# Binder design notebook: an RNA-binding protein from Eubacteriales

The target was an RNA-binding protein from Eubacteriales; the sequence used may be one domain of it.

Target sequence: MKQARCPQQQRKIQAGAAVKATQGHDRGRLYLVIERDADQVQLCDGAYRPVTKPKAKNIKHLVHVSDLIEASQLIADLNALSCEREKDIYIRRLLKQVAENEK

The site lay mostly on target helices between Ser72 and Glu100, with Ile69, Leu81 and Ser82 contributed by loops. It mixed greasy surface (Ala76, Ala80, Leu81, Ile89, Tyr90, Leu94) with charge: Arg85, Arg92 and Arg93 were positive, Asp77 and Glu86 negative.

The binder was an 80-residue miniprotein that met this site with two helices. Helix 1 made contact from Asp12 to Arg22, and helix 2 mainly from Arg62 to Leu78.

Starting binder sequence: HESPEERQRRSDMRTLRGMYYRSLETLEEVKEARKAARAFIAAGGDTEESRAEARDLSLRVRALRNLARFAKREYVELSQ

Computed backbone of the complex, before any changes:
């Protein structure tokens, strides 16, 4: 999938989804969508972009890869984690499962 | 001399162990709060506010169960 060009693809890009960047210096990187406000999303991967330094991107520059977790469950899980380190491990291990499934 | 990857692995394992025990301890506390919230609703306290509280507590129980299971699984995986 090249870009999230159609409206239906862009509606899949919600909190809890795994996405890949299609534009910019981070093209090809896999992220978890933490939050969405209109066409802007906040992205983390637990390493390059930890929870303390989320990456803001427009959904036009992303492609949907898979749904990892419901948005309400992601929020609940992140709120139940006690610190940034726990949250970053959680995100890294979730995204690792996406990479394994795509082999 | 320990590689950065080995240091990260050990650090992650320590954090996952802490996550496991804290999640289990907190889970028991939240389960008791959920039981009390459900009892309040059953005793005639059924409002939008009390239903929302019970739903929030249920989400927290599910999250803590998921996190304990997650922490144990990931700890075991990293230990191999």
């Amino acid at each position: 999938m090249k870009q999230a060009r159609c409206p239906q693809q862009q509606r899949k890009i919600q909190a809890g989804a795994a996405v890949k960047a299609t534009q910019g210096h981070d093209r090809g990187r896999l992220y978890l969508v933490i939050e969405r406000d209109a066409d802007q999303v906040q992205l983390c991967d637990g390493a390059y972009r930890p929870v303390t330094k989320p990456k803001a991107k427009n959904i036009k520059h992303l492609v949907h890869v898979s749904d990892l977790i419901e948005a309400s469950q992601l929020i609940a899980d992140l709120n139940a984690l006690s610190c940034e380190r726990e949250k970053d491990i959680y995100i890294r291990r979730l995204l690792k499962q996406v990479a394994e499934n795509e082999k | 001399h320990e590689s950065p990857e080995e240091r990260q692995r050990r650090s992650d394992m320590r954090t996952l162990r802490g996550m496991y025990y804290r999640s289990l301890e907190t889970l028991e506390e939240v389960k008791e709060a959920r039981k009390a919230a459900r009892a309040f609703i059953a005793a005639g306290g059924d409002t939008e506010e009390s239903r929302a509280e019970a739903r929030d507590l249920s989400l927290r129980v599910r999250a803590l169960r998921n996190l304990a299971r997650f922490a144990k699984r990931e700890y075991v995986e990293l230990s191999q």

Every structure here, and every verdict of stronger, weaker or unchanged binding, was computed; nothing was measured. Each step was compared with the parent sequence, meaning the best design up to that point.

## Step 1: Asp12→Leu / Glu74→Asp

On binder helix 1, Asp12 touched the target's Ile89 and formed a salt bridge with its Arg92. On helix 2, Glu74 paired with the target's Arg93. According to the prediction, the Asp12→Leu / Glu74→Asp variant bound the target worse than the parent sequence, which was kept. Leu12 still met Ile89 but had no charge to offer Arg92, a likely part of the loss. Asp74 retained its salt bridge.

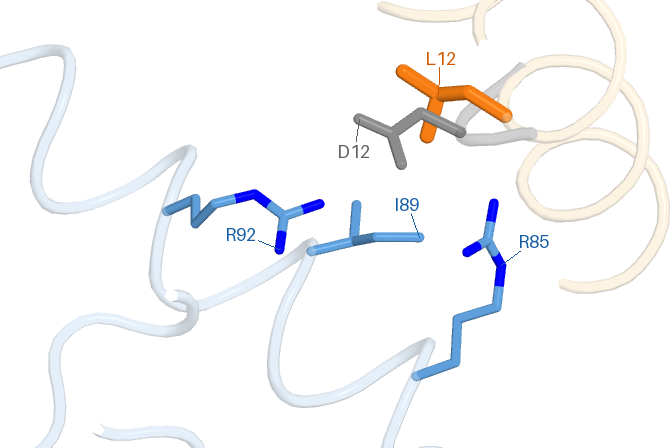
Close-up of Asp12→Leu with target residues Arg85, Ile89 and Arg92; the old side chain is gray, the new one orange and the target blue. In every panel, a dashed line is a polar contact in that particular model; a bond that most other predictions lack is treated as absent in the text.

## Step 2: Asp12→Trp / Thr15→Glu / Leu78→Tyr

Asp12 again supplied the Ile89 contact and Arg92 salt bridge. Thr15, also on helix 1, lay against target residues Arg85, Glu86 and Ile89, while Leu78 on helix 2 covered Arg93. With Asp12→Trp / Thr15→Glu / Leu78→Tyr on the binder, predicted affinity was greatly decreased relative to the parent sequence, which stayed in place. The variant could not be placed reliably on the target, so its contacts cannot show which substitution did the damage.

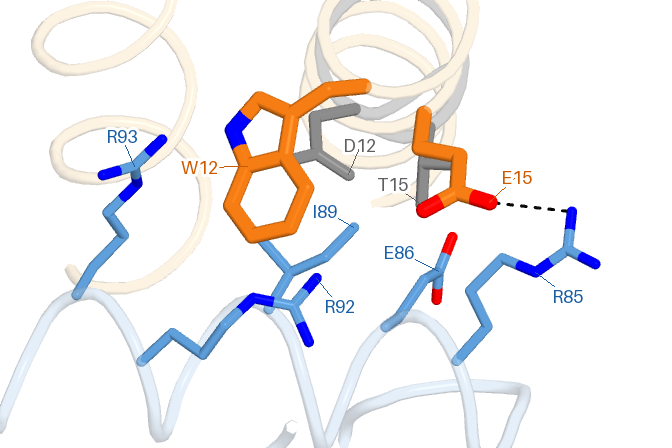
Close-up of Asp12→Trp and Thr15→Glu with target residues Arg85, Glu86, Ile89, Arg92 and Arg93.

## Step 3: Leu59→Gly / Ala63→Arg / Glu74→Phe

All three positions were on helix 2. Leu59 only grazed the target's Gln73 and Ala76, Ala63 sat against Ala76 and Asp77, and Glu74 held its salt bridge with Arg93. The predicted affinity conferred by Leu59→Gly / Ala63→Arg / Glu74→Phe trailed far behind that of the parent sequence, which was retained. Gly59 lost its contact, Arg63 kept only Ala76, and Phe74 touched Arg93 without a charge to pair with it. Neighboring Leu64 and Leu67 also lost Ala80. The shares of the three cannot be separated.

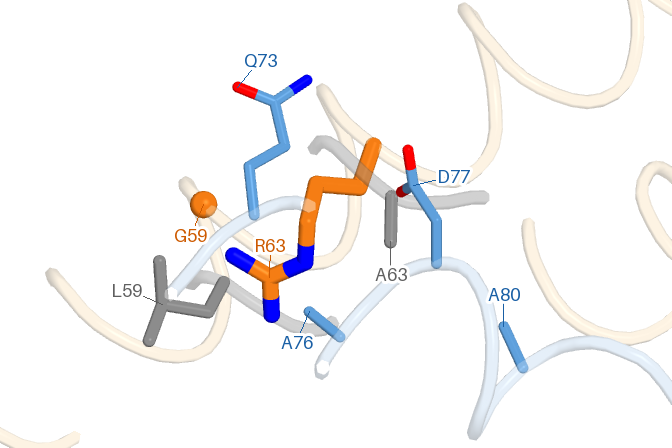
Close-up of Leu59→Gly and Ala63→Arg with target residues Gln73, Ala76, Asp77 and Ala80.

## Step 4: Arg22→Phe / Asn66→Gln

Arg22, near the end of the helix 1 contact region, formed a salt bridge with the target's Glu86. Asn66 on helix 2 made slight contact with Gln73. Given Arg22→Phe / Asn66→Gln, the model expected diminished binding, and the parent sequence stood. Phe22 moved to the target's Ser82, whereas Gln66 gained a hydrogen bond and closer contact with Gln73. These contacts do not clearly explain the decline.

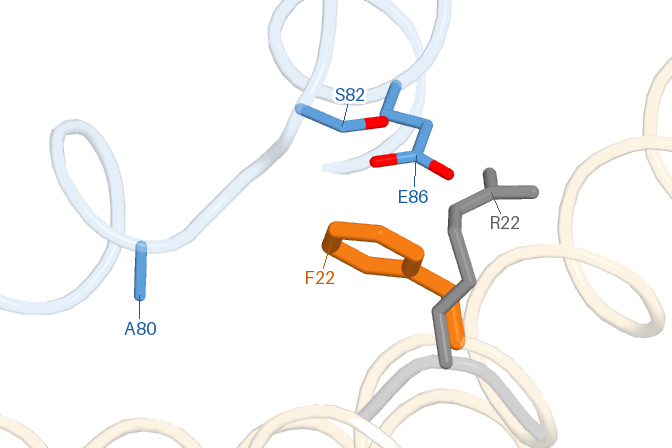
Close-up of Arg22→Phe with target residues Ala80, Ser82 and Glu86.

## Step 5: Asp12→Asn / Glu77→Gly

Asp12 carried the Arg92 salt bridge and Ile89 contact. Glu77 on helix 2 paired with the target's Arg93 and Lys96, though it also lay near the like-charged Glu100. Were the binder to take on Asp12→Asn / Glu77→Gly, the computed result would be a large loss of binding, so neither was adopted. Asn12 made only faint contact with Arg85, Ile89 and Arg92, and Gly77 made none that held. Losing two negative charges beside target arginines probably contributed.

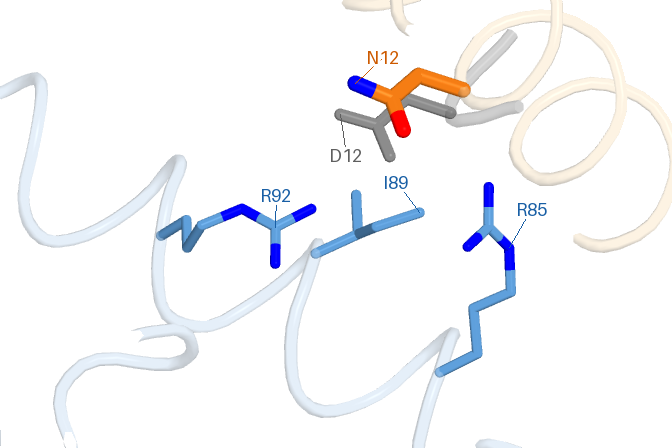
Close-up of Asp12→Asn with target residues Arg85, Ile89 and Arg92.

## Step 6: Leu67→Ile / Glu74→Ser

Leu67, central on helix 2, lay against the target's Asp77, Ala80, Leu81 and Tyr90. Glu74 supplied the salt bridge to Arg93. According to the prediction, the Leu67→Ile / Glu74→Ser variant bound the target better than the parent sequence. Both substitutions were carried forward.

Ile67 kept Asp77, Ala80 and Leu81 but not Tyr90, and Ser74 only brushed Arg93. Elsewhere, Phe70 gained the target's Leu94, while Met19 lost Leu81 and Glu77 lost Lys96. With contacts both gained and lost, the reason for the improvement remains open.

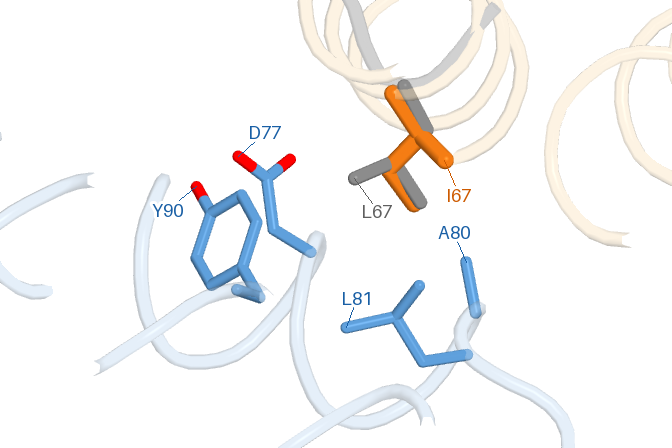
Close-up of Leu67→Ile with target residues Asp77, Ala80, Leu81 and Tyr90.

## Step 7: Thr15→Ser / Met19→Phe

In helix 1 of the new parent, Thr15 touched the target's Arg85, Glu86 and Ile89, and Met19 rested on Glu86. With Thr15→Ser / Met19→Phe in the binder, predicted affinity was greatly decreased relative to the parent sequence, which remained. Ser15 retained only light contact with Arg85 and Ile89, plausibly because serine is smaller than threonine. Phe19 touched both Leu81 and Glu86, so its own contacts do not account for the drop.

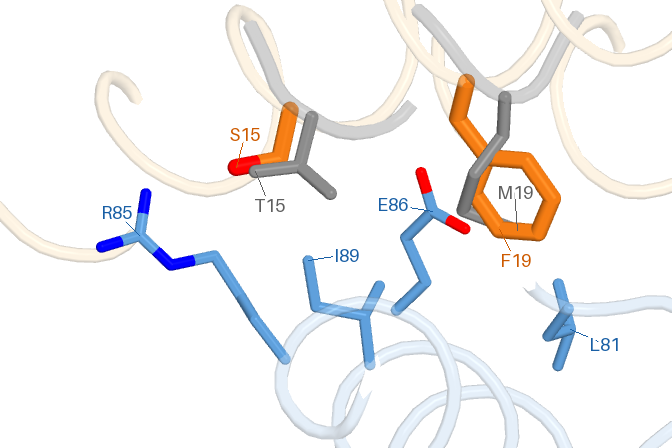
Close-up of Thr15→Ser and Met19→Phe with target residues Leu81, Arg85, Glu86 and Ile89.

## Step 8: Leu64→Asn / Ile67→Glu

On helix 2, Leu64 covered the target's Ala80, and Ile67 lay against Asp77, Ala80 and Leu81. The predicted affinity conferred by Leu64→Asn / Ile67→Glu trailed far behind that of the parent sequence, which was kept. Asn64 hardly reached Ala80. Glu67 touched Asp77, Leu81 and Tyr90, but brought a negative charge close to Asp77; repulsion there is a likely part of the penalty.

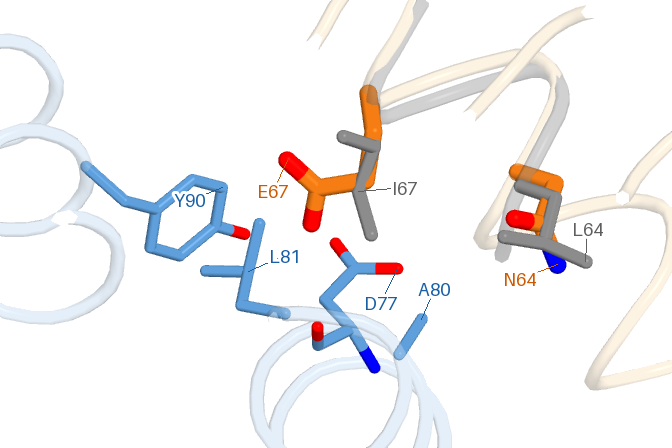
Close-up of Leu64→Asn and Ile67→Glu with target residues Asp77, Ala80, Leu81 and Tyr90.

## Step 9: Met19→Arg / Arg62→Leu / Phe70→Gln

Met19 on helix 1 contacted the target's Glu86. On helix 2, Arg62 made a hydrogen bond to Gln73, and Phe70 lay against Tyr90, Arg93 and Leu94. Given Met19→Arg / Arg62→Leu / Phe70→Gln, the model expected severely diminished binding, and the parent sequence was unchanged. No dependable placement emerged, so the contacts assign no blame. Putting polar side chains at two greasy positions may have weakened the interface.

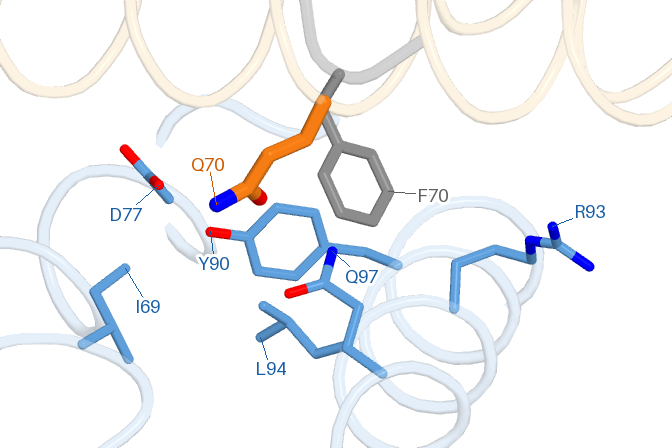
Close-up of Phe70→Gln, laid onto the earlier design's pose, with target residues Ile69, Asp77, Tyr90, Arg93, Leu94 and Gln97.

## Step 10: Arg62→Gly / Arg65→Glu / Ile67→Val

Arg62 held the target's Gln73, Arg65 had no steady target contact, and Ile67 covered Asp77, Ala80 and Leu81. Were the binder to take on Arg62→Gly / Arg65→Glu / Ile67→Val, the computed result would be about no change in binding. The parent sequence was retained. Gly62 lost its contact, Glu65 still made none, and Val67 kept Asp77 and Leu81. Valine's greasy character may have preserved enough of the central contact.

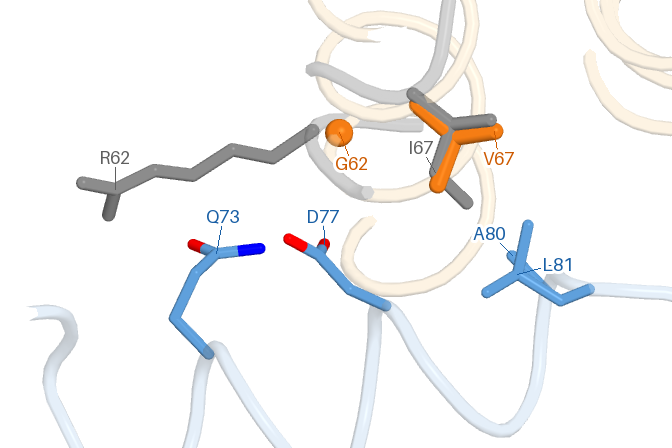
Close-up of Arg62→Gly and Ile67→Val with target residues Gln73, Asp77, Ala80 and Leu81.

## Step 11: Asp12→Asn / Arg22→Lys

Both helix 1 residues formed salt bridges with the target: Asp12 with Arg92, and Arg22 with Glu86. According to the prediction, the Asp12→Asn / Arg22→Lys variant bound the target worse than the parent sequence, which stayed. Lys22 preserved the charge pairing and added a hydrogen bond to Ser82. Asn12 kept Ile89 but had only a hydrogen bond to Arg92; its missing negative charge is the likelier weakness.

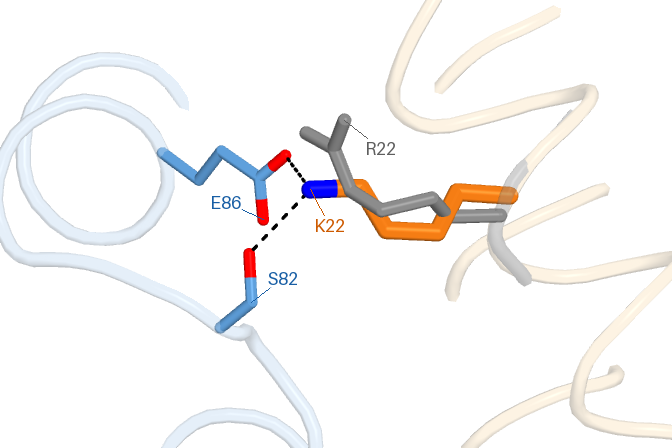
Close-up of Arg22→Lys with target residues Ser82 and Glu86.

## Step 12: Arg22→Tyr / Leu59→Ser

Arg22 paired with the target's Glu86, and Leu59, at the start of the helix 2 contact region, lightly met Ala76. With Arg22→Tyr / Leu59→Ser on the binder, predicted affinity was about matched to the parent sequence, which was not replaced. Tyr22 made no steady contact and Ser59 still only skimmed Ala76. The Glu86 salt bridge therefore seemed dispensable in this pairing.

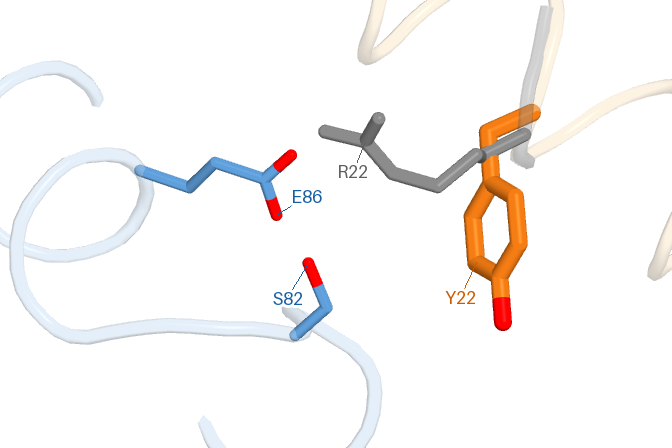
Close-up of Arg22→Tyr with target residues Ser82 and Glu86.

## Step 13: Tyr21→Met / Val61→Ile / Ala63→Ser

Neither Tyr21 on helix 1 nor Val61 on helix 2 steadily touched the target, while Ala63 lay against its Ala76 and Asp77. The predicted affinity conferred by Tyr21→Met / Val61→Ile / Ala63→Ser trailed that of the parent sequence, so none was adopted. Met21 and Ile61 remained out of contact. Ser63 kept both neighbors and added hydrogen bonds to Gln73 and Asp77, yet Leu64 lost Ala80. The contacts leave the cause uncertain.

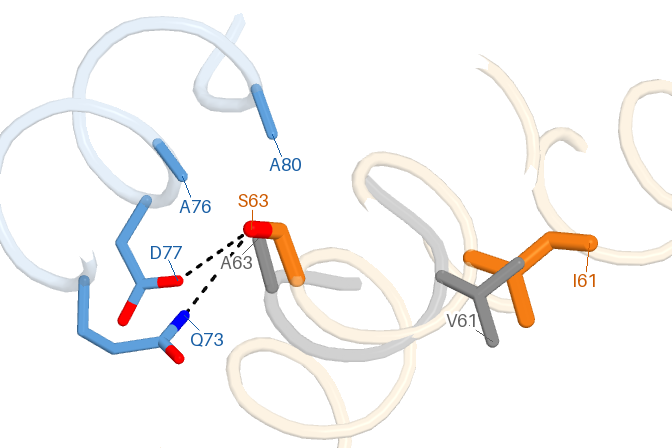
Close-up of Val61→Ile and Ala63→Ser with target residues Gln73, Ala76, Asp77 and Ala80.

## Step 14: Gln8→Phe / Arg22→Glu / Leu78→Val

On helix 1, Gln8 made faint contact with the target's Arg92 and Arg22 paired with Glu86. On helix 2, Leu78 covered Arg93. Given Gln8→Phe / Arg22→Glu / Leu78→Val, the model expected severely diminished binding, and the parent sequence held. Phe8 lost its contact, and the shorter Val78 scarcely met Arg93. Glu22 faced Glu86 with the same charge, so repulsion probably contributed.

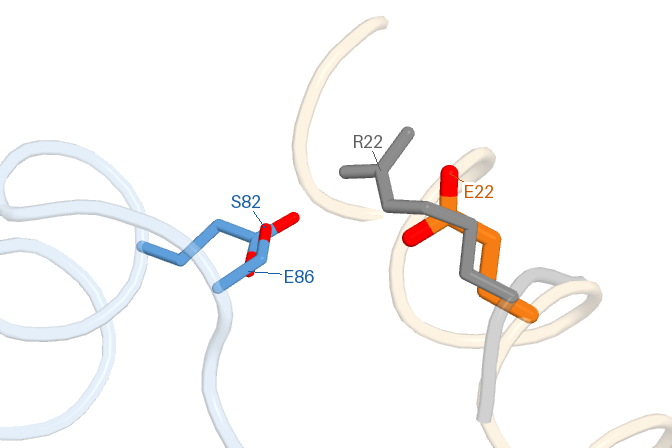
Close-up of Arg22→Glu with target residues Ser82 and Glu86.

## Step 15: Tyr21→Asn / Leu64→His / Phe70→Leu

Tyr21 on helix 1 had no steady target contact. On helix 2, Leu64 covered the target's Ala80, and Phe70 lay against Tyr90, Arg93 and Leu94. Were the binder to take on Tyr21→Asn / Leu64→His / Phe70→Leu, the computed result would be an improvement in binding. All three were carried forward.

Asn21 still touched nothing steadily, His64 kept Ala80, and Leu70 kept all three of Phe70's contacts, suggesting that a greasy side chain there need not be aromatic. Met19 regained Leu81, and Leu59 gained Ser72 and a backbone hydrogen bond to Gln73. No single substitution can be credited.

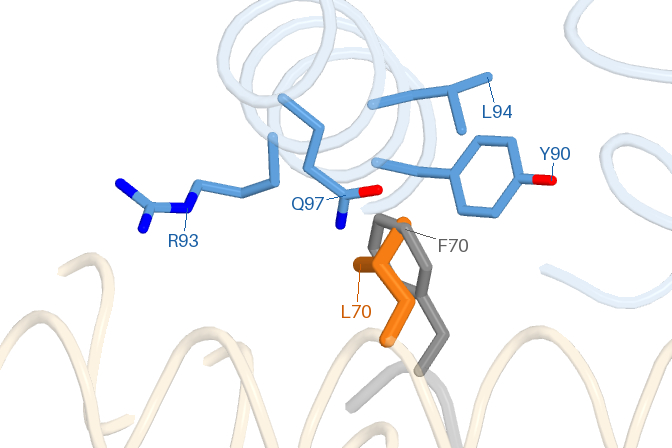
Close-up of Phe70→Leu with target residues Tyr90, Arg93, Leu94 and Gln97.

## Step 16: Leu16→Asn / Ser74→Asp

In the updated parent, Leu16 on helix 1 covered the target's Ile89, and Ser74 on helix 2 formed a hydrogen bond with Arg93. According to the prediction, the Leu16→Asn / Ser74→Asp variant bound the target far worse than the parent sequence, which was kept. Asp74 gained a salt bridge to Arg93, but Glu77 lost its own with that residue. Asn16 only skimmed Ile89, where a polar side chain was probably a poor match.

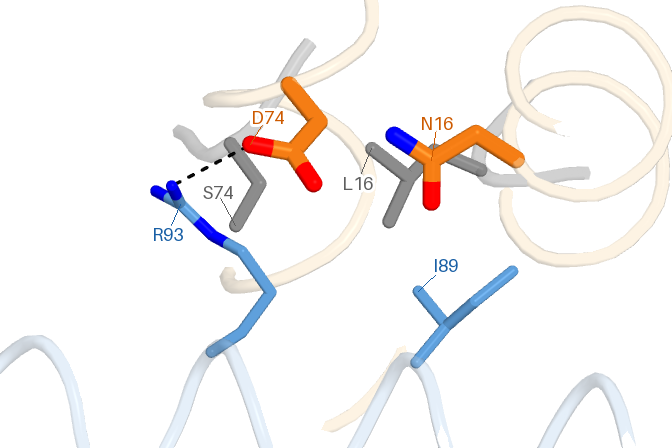
Close-up of Leu16→Asn and Ser74→Asp with target residues Ile89 and Arg93.

## Step 17: Leu59→Tyr / Arg62→Leu

On helix 2, Leu59 touched the target's Ser72 and Gln73, with its backbone hydrogen-bonded to Gln73. Arg62 also lay against Gln73. With Leu59→Tyr / Arg62→Leu in the binder, predicted affinity was about matched to the parent sequence, which remained. Tyr59 and Leu62 reproduced the old contacts, including the backbone hydrogen bond, which plausibly explains the small effect.

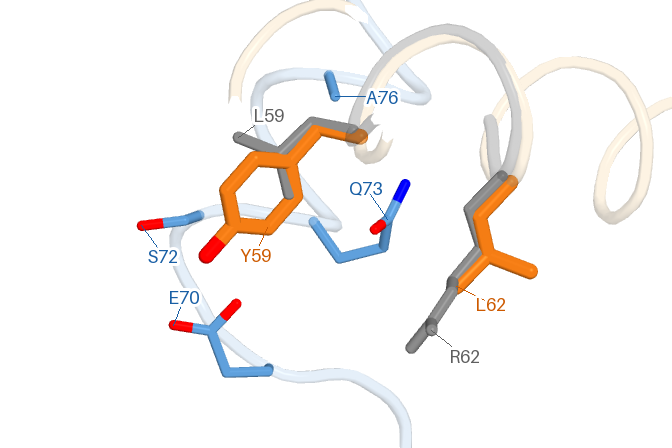
Close-up of Leu59→Tyr and Arg62→Leu with target residues Glu70, Ser72, Gln73 and Ala76.

## Step 18: Leu16→Tyr / Met19→Ile / Arg73→Phe

On helix 1, Leu16 covered the target's Ile89, and Met19 reached Leu81, Glu86 and Ile89. Arg73 on helix 2 grazed Gln97. The predicted affinity conferred by Leu16→Tyr / Met19→Ile / Arg73→Phe trailed far behind that of the parent sequence, which was left unchanged. Tyr16 kept Ile89, Ile19 kept only Glu86, and Phe73 shifted to faint contact with Arg93. Asp12 also lost Ile89 and its Arg92 salt bridge, a likely contributor to the decline.

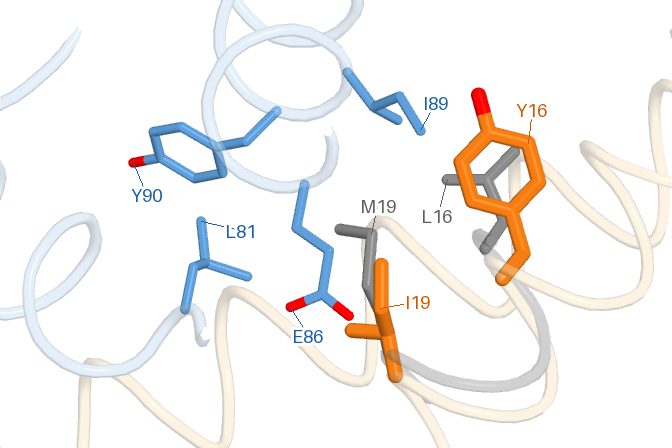
Close-up of Leu16→Tyr and Met19→Ile with target residues Leu81, Glu86, Ile89 and Tyr90.

## The resulting design

The overall best was the Step 15 design, predicted to bind far better than the starting binder. It combined Tyr21→Asn, Leu64→His, Leu67→Ile, Phe70→Leu and Glu74→Ser.

Final binder sequence: HESPEERQRRSDMRTLRGMYNRSLETLEEVKEARKAARAFIAAGGDTEESRAEARDLSLRVRAHRNIARLAKRSYVELSQ

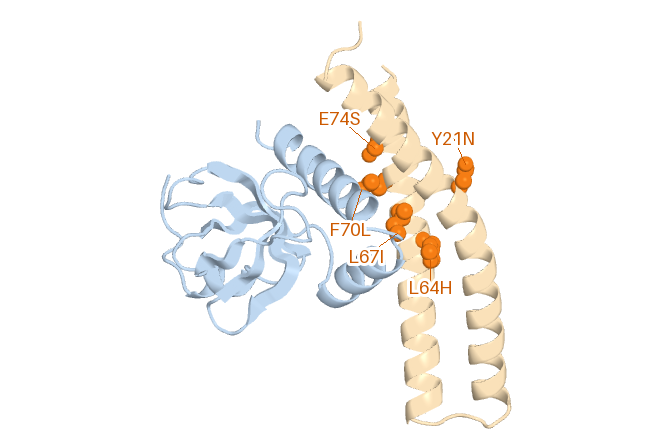
The whole final complex, with the target pale blue, the binder pale orange and the side chains that differ from the start shown as orange spheres.

## What this target wants from a binder

The predictions favor a negative charge at binder position 12, facing the target's Arg92: every replacement of Asp12 accompanied a loss, though always alongside another substitution. They also favor keeping Thr15, Leu16 and Met19 on helix 1, where they meet the region around Leu81, Glu86 and Ile89. Their replacements all came in losing combinations, so the individual costs remain uncertain.

On helix 2, the predictions favor a medium-sized greasy residue at 67, with isoleucine and valine both tolerated, and leucine at 70 against Tyr90, Arg93 and Leu94. Small Ala63 suits its place beside Ala76 and Asp77. Position 64 accepted histidine over Ala80, while asparagine appeared in a losing pair. Serine at 74 belonged to an improved design; acidic residues there could pair with Arg93, yet never accompanied a gain.

Positions 59 and 62 look more forgiving, although glycine at 59 occurred in a poor combination. Position 22 tolerated tyrosine in one pairing, but the predictions advise against glutamate facing Glu86. Likewise, they disfavor a negative charge at 67 near Asp77. The broad lesson is to match greasy surface with greasy side chains, answer arginine with negative charge where the fit allows, and avoid placing like charges together.